Editing an antibody Fv against an HTH HARE-type domain

The target is the HTH HARE-type domain-containing protein from Mycoplasmopsis: MKESGGCMKTMLSIALEYISEKSKDGKNIKFNDIFKEIKANLNDKWVAEAENKNLDFKDLETNKKGELYRLLTVDSRFVHKGNNEWTIRNGFEINK

The starting Fv, numbered sequentially along each chain, is: VH: QVQLVQSGAEVKKPGSSVKVSCKASGYTSDYADINWVRQAPGQGLEWMGWILRVFGTIYYNPKFKGRVTITADKSTSTAYMELSSLRSEDTAVYYCARRDHIDDGDYWGQGTTVTVSS VL: DIVMTQSPDSLAVSLGERATINCRSSQSHLFSNGVFDLEWYQQKPGQPPKLLIYKITNRASGVPDRFSGSGSGTDFTLTISSLQAEDVAVYYCFHTTSKTNTFGGGTKVEIK

A model of the two together, with the target as the first chain:
């Protein structure tokens, strides 16, 4: 879905950038840390979305967690390393 | 190892509701998707919705216009799908399916036949 | 709303010959939010569906080498390189997103 008003950060783009950067030393990244980074970037949008749609923010945030988990599991660039920790597949580089 | 056993066949009148259960045994990861899929006689597969239990995230096919409610009971490893305001075209076999994208798991219940007739 | 269109609706192929099934999505799902998964399912009469292919090209456990998946963007293909009698079934593509899922209409494969 397009955001209005130009170049927008997305859940995918934040996840790709964050995991790619944080996993450079061979570290695996915890799901909750990925979600924290995404929330830090998108929380104001999520608050506005909840208000505009008359949604409980807790329920909206729950849905965003599920969206992130689904995204990490279906996108081939992400690799699950156990204990809900993630890295970027070897041989992929993020286009800048 | 994973087994999904669904509740038995049901015959329902138009306007009523049906609630189909799907009990998992063996592997019980909360991170696997639980999907509900139906198939009317002689027709293709139709996705109804899914739940991701670890977070309580639920998404529905909007075609059903709020007639579908998906729930889960973690203590009994049982998922439920309730379809309300039944119509004759809701006559179908209803499947639960558990998809685990981490270990590529794919598990289907045996199907529950729901017949809606006056 | 994503529509998955399969072609052909039915296909008759001689034993040992190649069967090719196409699936087209109404929109490309390499959108800014992610790469969507495209799966293929096999359903034999009287049975629930069975996963054959996930993430466009990966064979599920126990699936013979004669099954392969390919494609990108909006166009995807399931190929059975040498049809066997046990491959008589209806085949469905299945598009997944971070939110919703959609089956194609199905392709019935029969022995000619």
């Amino acid at each position: 879905m397009k955001e209005s008003g130009g170049c927008m950060k997305t859940m995918l783009s934040i996840a790709l950038e964050y995991i790619s950067e944080k996993s450079k030393d061979g570290k695996n990244i915890k799901f909750n840390d990925i979600f924290k980074e995404i929330k830090a970037n998108l929380n104001d949008k999520w608050v506005a979305e909840a208000e505009n749609k008359n949604l409980d923010f807790k329920d909206l945030e729950t849905n965003k967690k599920g969206e992130l988990y689904r995204l990490l599991t279906v996108d081939s660039r992400f690799v699950h390393k156990g204990n809900n920790e993630w890295t970027i597949r070897n041989g992929f580089e993020i286009n800048k | 190892q994973v087994q999904l056993v669904q509740s038995g066949a049901e015959v329902k009148k138009p306007g009523s509701s049906v609630k189909v259960s799907c009990k998992a045994s063996g592997y019980t990861s909360d991170y696997a998707d639980i999907n509900w899929v139906r198939q009317a006689p002689g027709q293709g597969l139709e996705w109804m919705g899914w739940i991701l239990r670890v977070f309580g995230t639920i998404y529905y096919n909007p075609k059903f216009k709020g007639r579908v409610t998906i729930t889960a009971d973690k203590s009994t490893s049982t998922a439920y799908m309730e379809l309300s305001s039944l119509r004759s075209e809701d006559t179908a076999v209803y499947y639960c399916a558990r998809r685990d994208h981490i270990d590529d798991g794919d598990y289907w219940g045996q199907g529950t036949t729901v017949t809606v007739s006056s | 709303d994503i529509v998955m269109t399969q072609s052909p609706d039915s296909l008759a192929v001689s034993l040992g010959e190649r069967a090719t099934i196409n699936c087209r999505s109404s929109q490309s799902h390499l959108f800014s939010n992610g790469v969507f998964d495209l799966e293929w399912y096999q359903q034999k009469p009287g049975q629930p569906p069975k996963l054959l292919i996930y993430k466009i090209t990966n064979r599920a456990s126990g699936v013979p080498d004669r099954f392969s998946g390919s494609g990108s963007g909006t166009d995807f293909t399931l190929t059975i390189s040498s049809l066997q009698a046990e491959d008589v079934a209806v085949y469905y593509c299945f598009h997944t997103t971070s939110k919703t899922n959609t089956f194609g209409g199905g392709t019935k494969v029969e022995i000619k």

Every structure and binding outcome here comes from computation, and none has been measured.

Mutant 1. In CDR-H2, heavy Phe55 rests against target Phe31, Lys65 and Tyr69, while heavy Gly56 grazes target Thr62. How does heavy F55D/G56L change affinity for the target?

Prediction: It probably lowers it sharply. No reliable bound arrangement emerges. Putting a charge in place of a packed ring could be costly, as could replacing a flexible glycine, but the effects cannot be separated. The starting design remains the baseline.

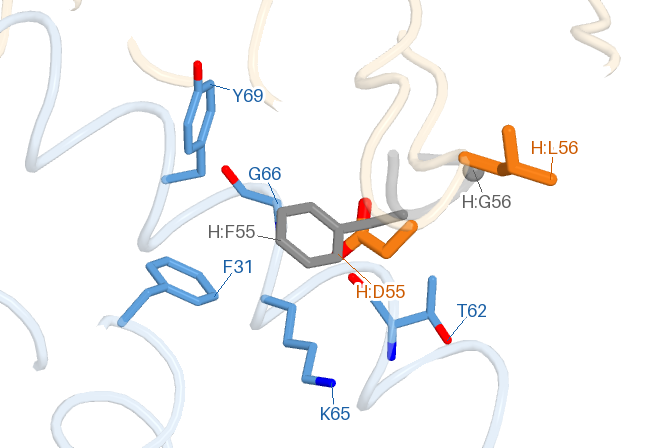
Heavy F55D/G56L beside target Phe31, Thr62, Lys65 and Tyr69, with old side chains gray, new ones orange and target residues blue. In every panel, a dashed line is a polar contact in that particular model; a bond that most other predictions lack is treated as absent in the text.

Mutant 2. Heavy Tyr31 in CDR-H1 lies against target Tyr69 and Asn84, hydrogen bonding to the latter. Light Thr97 in CDR-L3 makes a backbone hydrogen bond to target Arg70. After heavy Y31F with light T97V, does binding go down?

Prediction: Yes, it is expected to fall a long way, and the baseline stands. The complex is too uncertain to read contacts from. Each edit removes a hydroxyl, which might support the interface or a loop's shape.

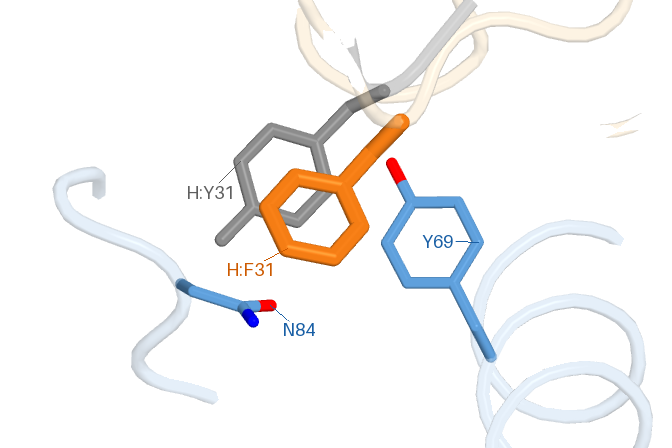
Heavy Y31F with target Tyr69 and Asn84.

Mutant 3. Light Lys99 in CDR-L3 lies along target Glu67 and forms a salt bridge with it. What is the binding outcome of light K99I?

Prediction: No meaningful shift is computed, so the edit is not kept. Isoleucine still contacts target Glu67 without the charge pairing, and light Thr96 gains a hydrogen bond to target Arg70. Either the salt bridge contributes little or the new bond may compensate.

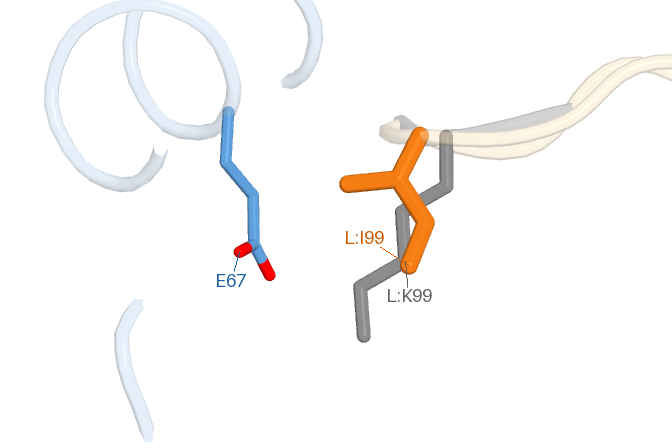
Light K99I with target Glu67.

Mutant 4. Heavy Leu52 in CDR-H2 leans on target Tyr69, which heavy Phe55 also touches along with target Phe31 and Lys65. Is binding lower or higher after heavy L52F/F55Y?

Prediction: Much lower in the model, and both edits are dropped. The Fv can no longer be placed with confidence. Both side chains grow, so crowding around target Tyr69 is a plausible cause.

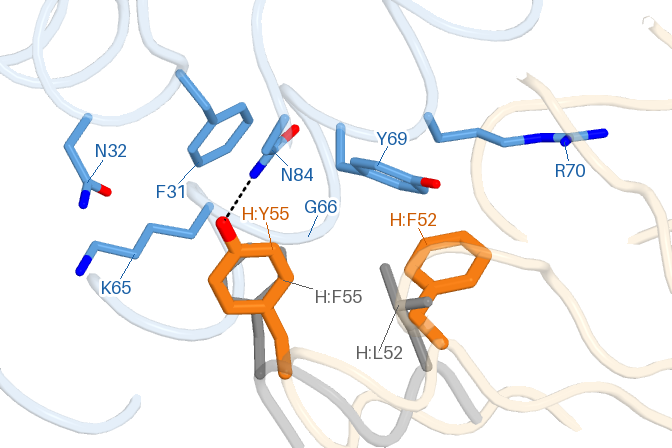
Heavy L52F/F55Y among target residues including Phe31, Lys65, Gly66 and Tyr69.

Mutant 5. Heavy Tyr59 in CDR-H2 touches target Glu67 and hydrogen bonds to it. Does heavy Y59F improve recognition of the target?

Prediction: No, predicted recognition is about the same, and tyrosine stays. Phenylalanine loses the hydrogen bond and only brushes target Asn63 and Glu67, which suggests that the hydroxyl is dispensable.

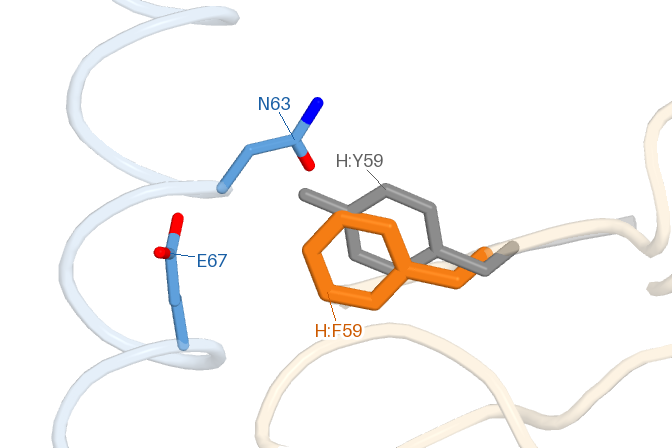
Heavy Y59F with target Asn63 and Glu67.

Mutant 6. Heavy Tyr31 offers its ring to target Tyr69 and Asn84, and a hydrogen bond to that asparagine. In what direction, if any, would heavy Y31K move binding?

Prediction: Steeply downward, with no dependable model of the complex, so the baseline holds. This lone edit ties the loss to heavy position 31. A flexible, charged lysine probably cannot replace the flat packing surface of a ring.

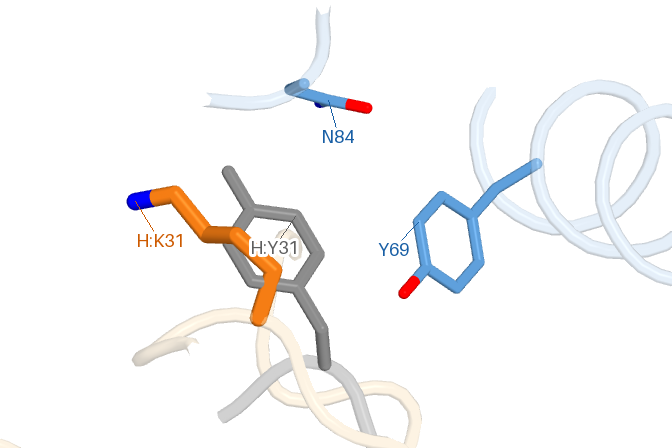
Heavy Y31K with target Tyr69 and Asn84.

Mutant 7. Light Val35 in CDR-L1 sits against target Asp75, and light Thr96 in CDR-L3 skims target Arg70 and Val74. How does light V35S/T96V change affinity?

Prediction: It probably raises it, and this mutant becomes the baseline. Light Ser35 keeps the contact with target Asp75 and adds a hydrogen bond, while light Val96 remains at the fringe. A hydroxyl suits a carboxylate better than a hydrocarbon does, though either edit could supply the gain.

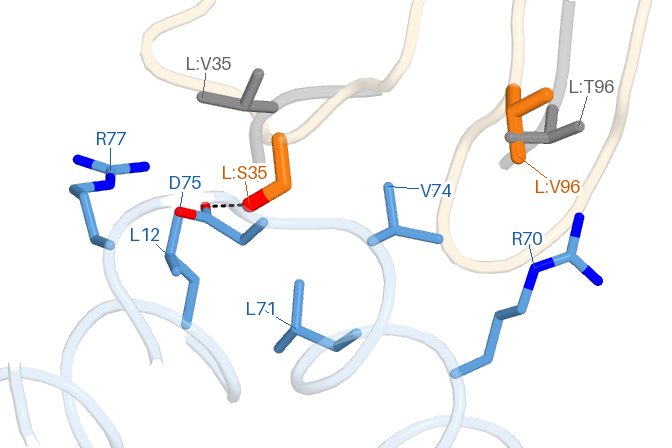
Light V35S/T96V near target Arg70, Leu71, Val74 and Asp75.

Mutant 8. Heavy Leu52 presents a nonpolar side chain to target Tyr69. After heavy L52H, does binding go down?

Prediction: Yes, modelled binding drops greatly, and leucine is retained. Histidine hardly reaches target Tyr69, and a backbone hydrogen bond from heavy Ile58 to target Asn63 disappears. Together with mutant 4, this suggests that the site fits a branched aliphatic group better than a rigid ring.

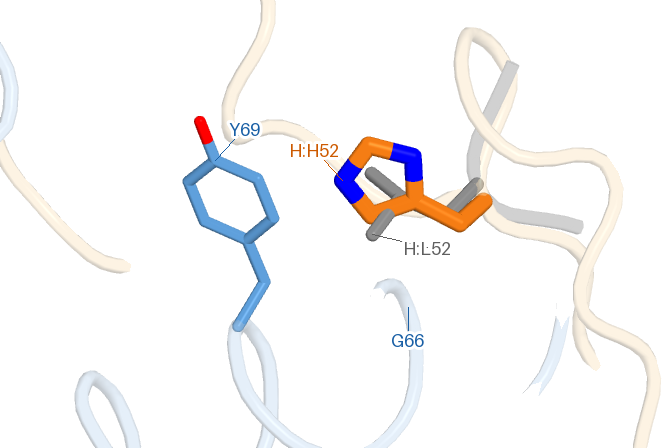
Heavy L52H with target Gly66 and Tyr69.

Mutant 9. Heavy Ile58 in CDR-H2 hydrogen bonds to target Asn63 through its own backbone. What is the binding outcome of heavy I58T?

Prediction: A computed improvement, and the edit joins the baseline. Threonine makes the same backbone bond, so the contacts do not explain the gain.

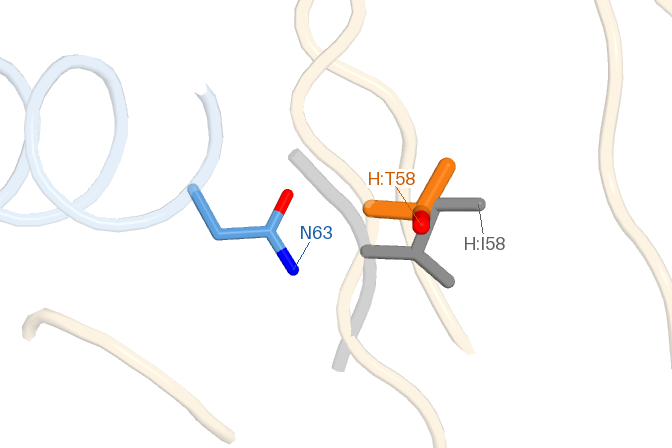
Heavy I58T with target Asn63.

Mutant 10. Light Phe31 in CDR-L1 has no lasting contact with the target, whereas light Lys55 in CDR-L2 hydrogen bonds to the backbone of target Thr73. Is binding lower or higher after light F31L/K55I?

Prediction: It is expected to be far lower, and the pair is discarded. Neither new residue engages the target consistently. Isoleucine's side chain cannot donate lysine's hydrogen bond, a likely cost, although losing the phenylalanine could also unsettle CDR-L1.

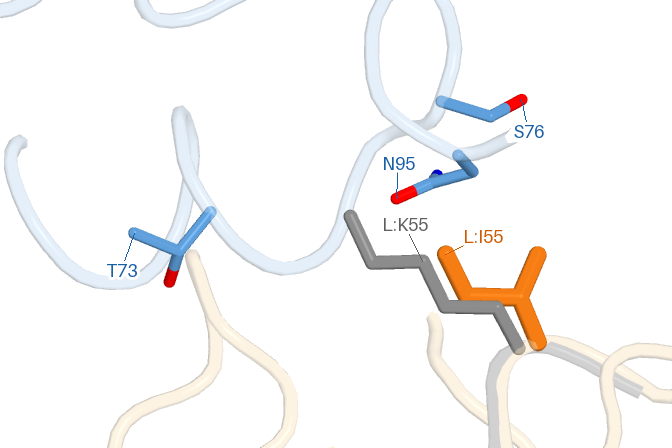
Light K55I with target Thr73, Ser76 and Asn95.

Mutant 11. In the baseline, heavy Tyr59 rests on target Asn63 and hydrogen bonds to target Glu67. Heavy Asp100 in CDR-H3 makes no persistent target contact. Does heavy Y59Q/D100V improve recognition?

Prediction: No, predicted recognition worsens severely, and neither edit is kept. The Fv shifts, leaving heavy Gln59 without a stable partner and parting heavy Thr57 from target Thr62 and Gly66. Heavy Val100 and Tyr31 gain backbone hydrogen bonds to target Tyr69, and heavy His101 reaches target His80 and Trp86, but these do not compensate. Since phenylalanine is tolerated at heavy position 59, the ring may matter, or heavy Asp100 may help shape its loop.

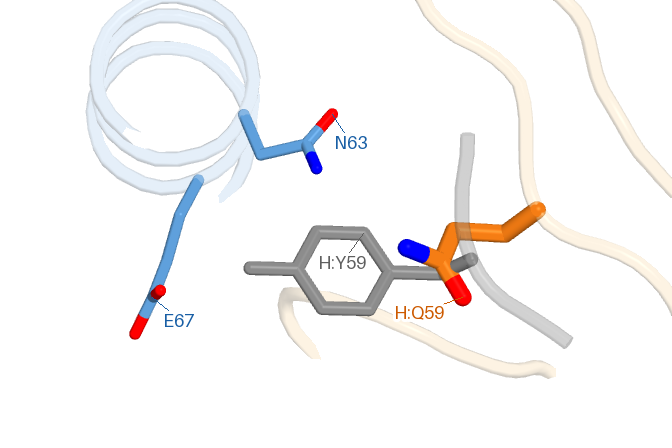
Heavy Y59Q with target Asn63 and Glu67.

Mutant 12. Heavy Phe55 nestles among target Phe31, Lys65 and Tyr69, and light Phe36 in CDR-L1 just reaches target Val74. In what direction, if any, would heavy F55S with light F36V move binding?

Prediction: Far downward, with no trustworthy placement computed, so the baseline is unchanged. As in mutant 1, a small polar residue probably leaves the target's aromatic patch uncovered, though the accompanying edit may again contribute.

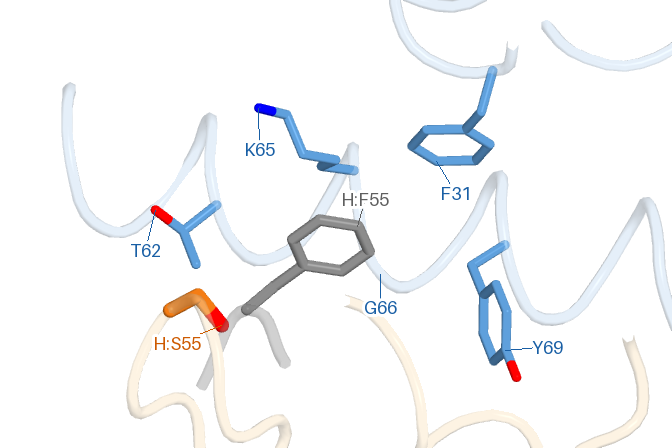
Heavy F55S near target Phe31, Lys65, Gly66 and Tyr69.

Mutant 13. Heavy Tyr31 contacts target Tyr69 and Asn84, while light Phe36 grazes target Val74. How does heavy Y31F with light F36L change affinity?

Prediction: It probably lowers it, and both edits are set aside. Heavy Phe31 holds only target Tyr69, and light Leu36 has no regular contact. Heavy Thr58 and Tyr59 lose contacts with target Asn63, and light Ser35 loses its hydrogen bond to target Asp75, although heavy His101 and light Val96 settle against target Val74. Both mutants containing heavy Y31F fare worse, hinting that the hydroxyl helps, but neither isolates it.

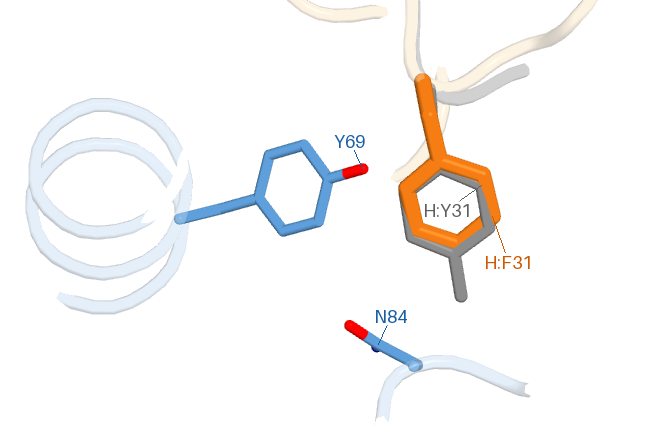
Heavy Y31F beside target Tyr69 and Asn84.

Mutant 14. Heavy Asp33 in CDR-H1 forms a salt bridge with target Arg70. Heavy Thr57 in CDR-H2 hydrogen bonds to the target backbone at Thr62 and Gly66 and touches target Asn63 and Gly66. After heavy D33E/T57A, does binding go down?

Prediction: No, it is expected to go up instead, and both edits enter the baseline. Heavy Glu33 keeps the salt bridge and also lies against target Arg70, while heavy Ala57 gives up the hydrogen bonds and rests on target Thr62. Glutamate's longer reach, alanine's compact fit or both may be responsible.

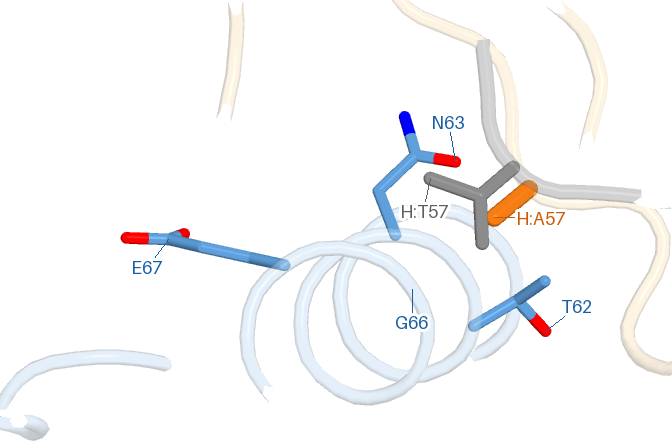
Heavy T57A with target Thr62, Asn63, Gly66 and Glu67.

Mutant 15. Heavy His101 in CDR-H3 sits on target Thr73, and light Asn101 in CDR-L3 hydrogen bonds to target Arg70. What is the binding outcome of heavy H101R with light N101D?

Prediction: A modelled improvement, and the pair is carried forward. Light Asp101 forms a salt bridge with target Arg70. Heavy Arg101 still contacts target Thr73 but brings a positive charge close to target Arg70. The new attraction plausibly outweighs that repulsion, though neither edit is tested alone.

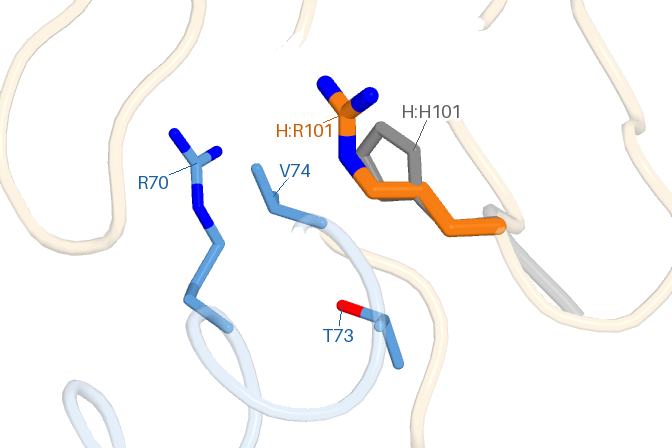
Heavy H101R with target Arg70, Thr73 and Val74.

Mutant 16. Heavy Ala57 touches target Thr62, and light Asp101 pairs its charge with target Arg70. In what direction, if any, would heavy A57G with light D101Y move binding?

Prediction: Strongly downward in the model, so the baseline stays. Glycine only skims target Thr62 and Asn63, and tyrosine meets target Arg70 without a salt bridge. The missing charge is a likely cause, and glycine may also loosen CDR-H2.

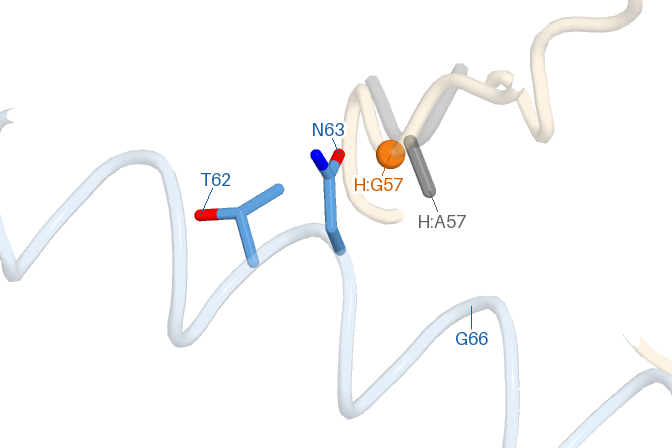
Heavy A57G with target Thr62, Asn63 and Gly66.

Mutant 17. Heavy Gly56 makes glancing contact with target Thr62 and Asn63, as light Asp37 in CDR-L1 does with target Val74. Does heavy G56S with light D37Y improve recognition?

Prediction: No, computed recognition worsens, and the edits are dropped. Heavy Ser56 stays marginal and light Tyr37 presses against target Val74. Meanwhile heavy Leu52 and Phe55 lose contact with target Gly66, and heavy Arg101 with target Thr73. Added bulk at either site may nudge the Fv away from the target's helix.

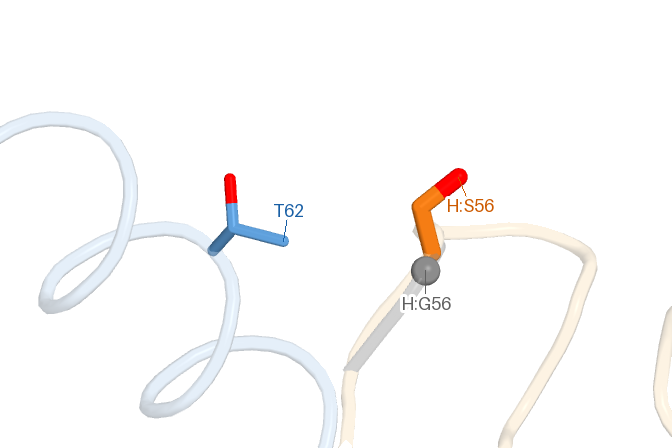
Heavy G56S with target Thr62.

The best design overall is mutant 15, which carries heavy D33E/T57A/I58T/H101R and light V35S/T96V/N101D. It is predicted to bind far better than the start, and its interface is modelled with confidence.

Its sequence is: VH: QVQLVQSGAEVKKPGSSVKVSCKASGYTSDYAEINWVRQAPGQGLEWMGWILRVFGATYYNPKFKGRVTITADKSTSTAYMELSSLRSEDTAVYYCARRDRIDDGDYWGQGTTVTVSS VL: DIVMTQSPDSLAVSLGERATINCRSSQSHLFSNGSFDLEWYQQKPGQPPKLLIYKITNRASGVPDRFSGSGSGTDFTLTISSLQAEDVAVYYCFHVTSKTDTFGGGTKVEIK

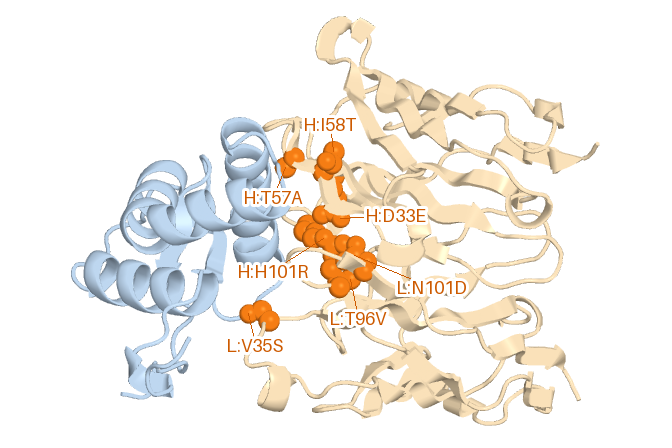
The final complex, with the target pale blue, the binder pale orange and side chains that differ from the start as orange spheres.

The predictions favor a binder that follows the target's helical surface from Thr62 to Val74 and meets its Arg70 with acidic side chains, here heavy Glu33 and light Asp101. Heavy Trp50, light Ser98 and the backbone of light Thr97 also surround that arginine. Around target Tyr69 they favor aromatic and nonpolar packing from heavy Tyr31, Leu52 and Phe55. Single edits support the first two, while the case for heavy Phe55 rests on paired edits.

Toward the edges, the favored design has a small alanine at heavy position 57, threonine at 58 and an aromatic ring at 59. Light Ser35 donates a hydrogen bond to target Asp75, and light Lys55 to the target backbone at Thr73 and Val74. Heavy Ile102, never varied, covers target His80 and Trp86. The charge of light Lys99 and the hydroxyl of heavy Tyr59 each appear optional. The predictions disfavor charged or polar replacements in the cluster around target Tyr69, and mutants that enlarge heavy Gly56 or remove light Lys55 or Asp101 also fare poorly, though always alongside another edit.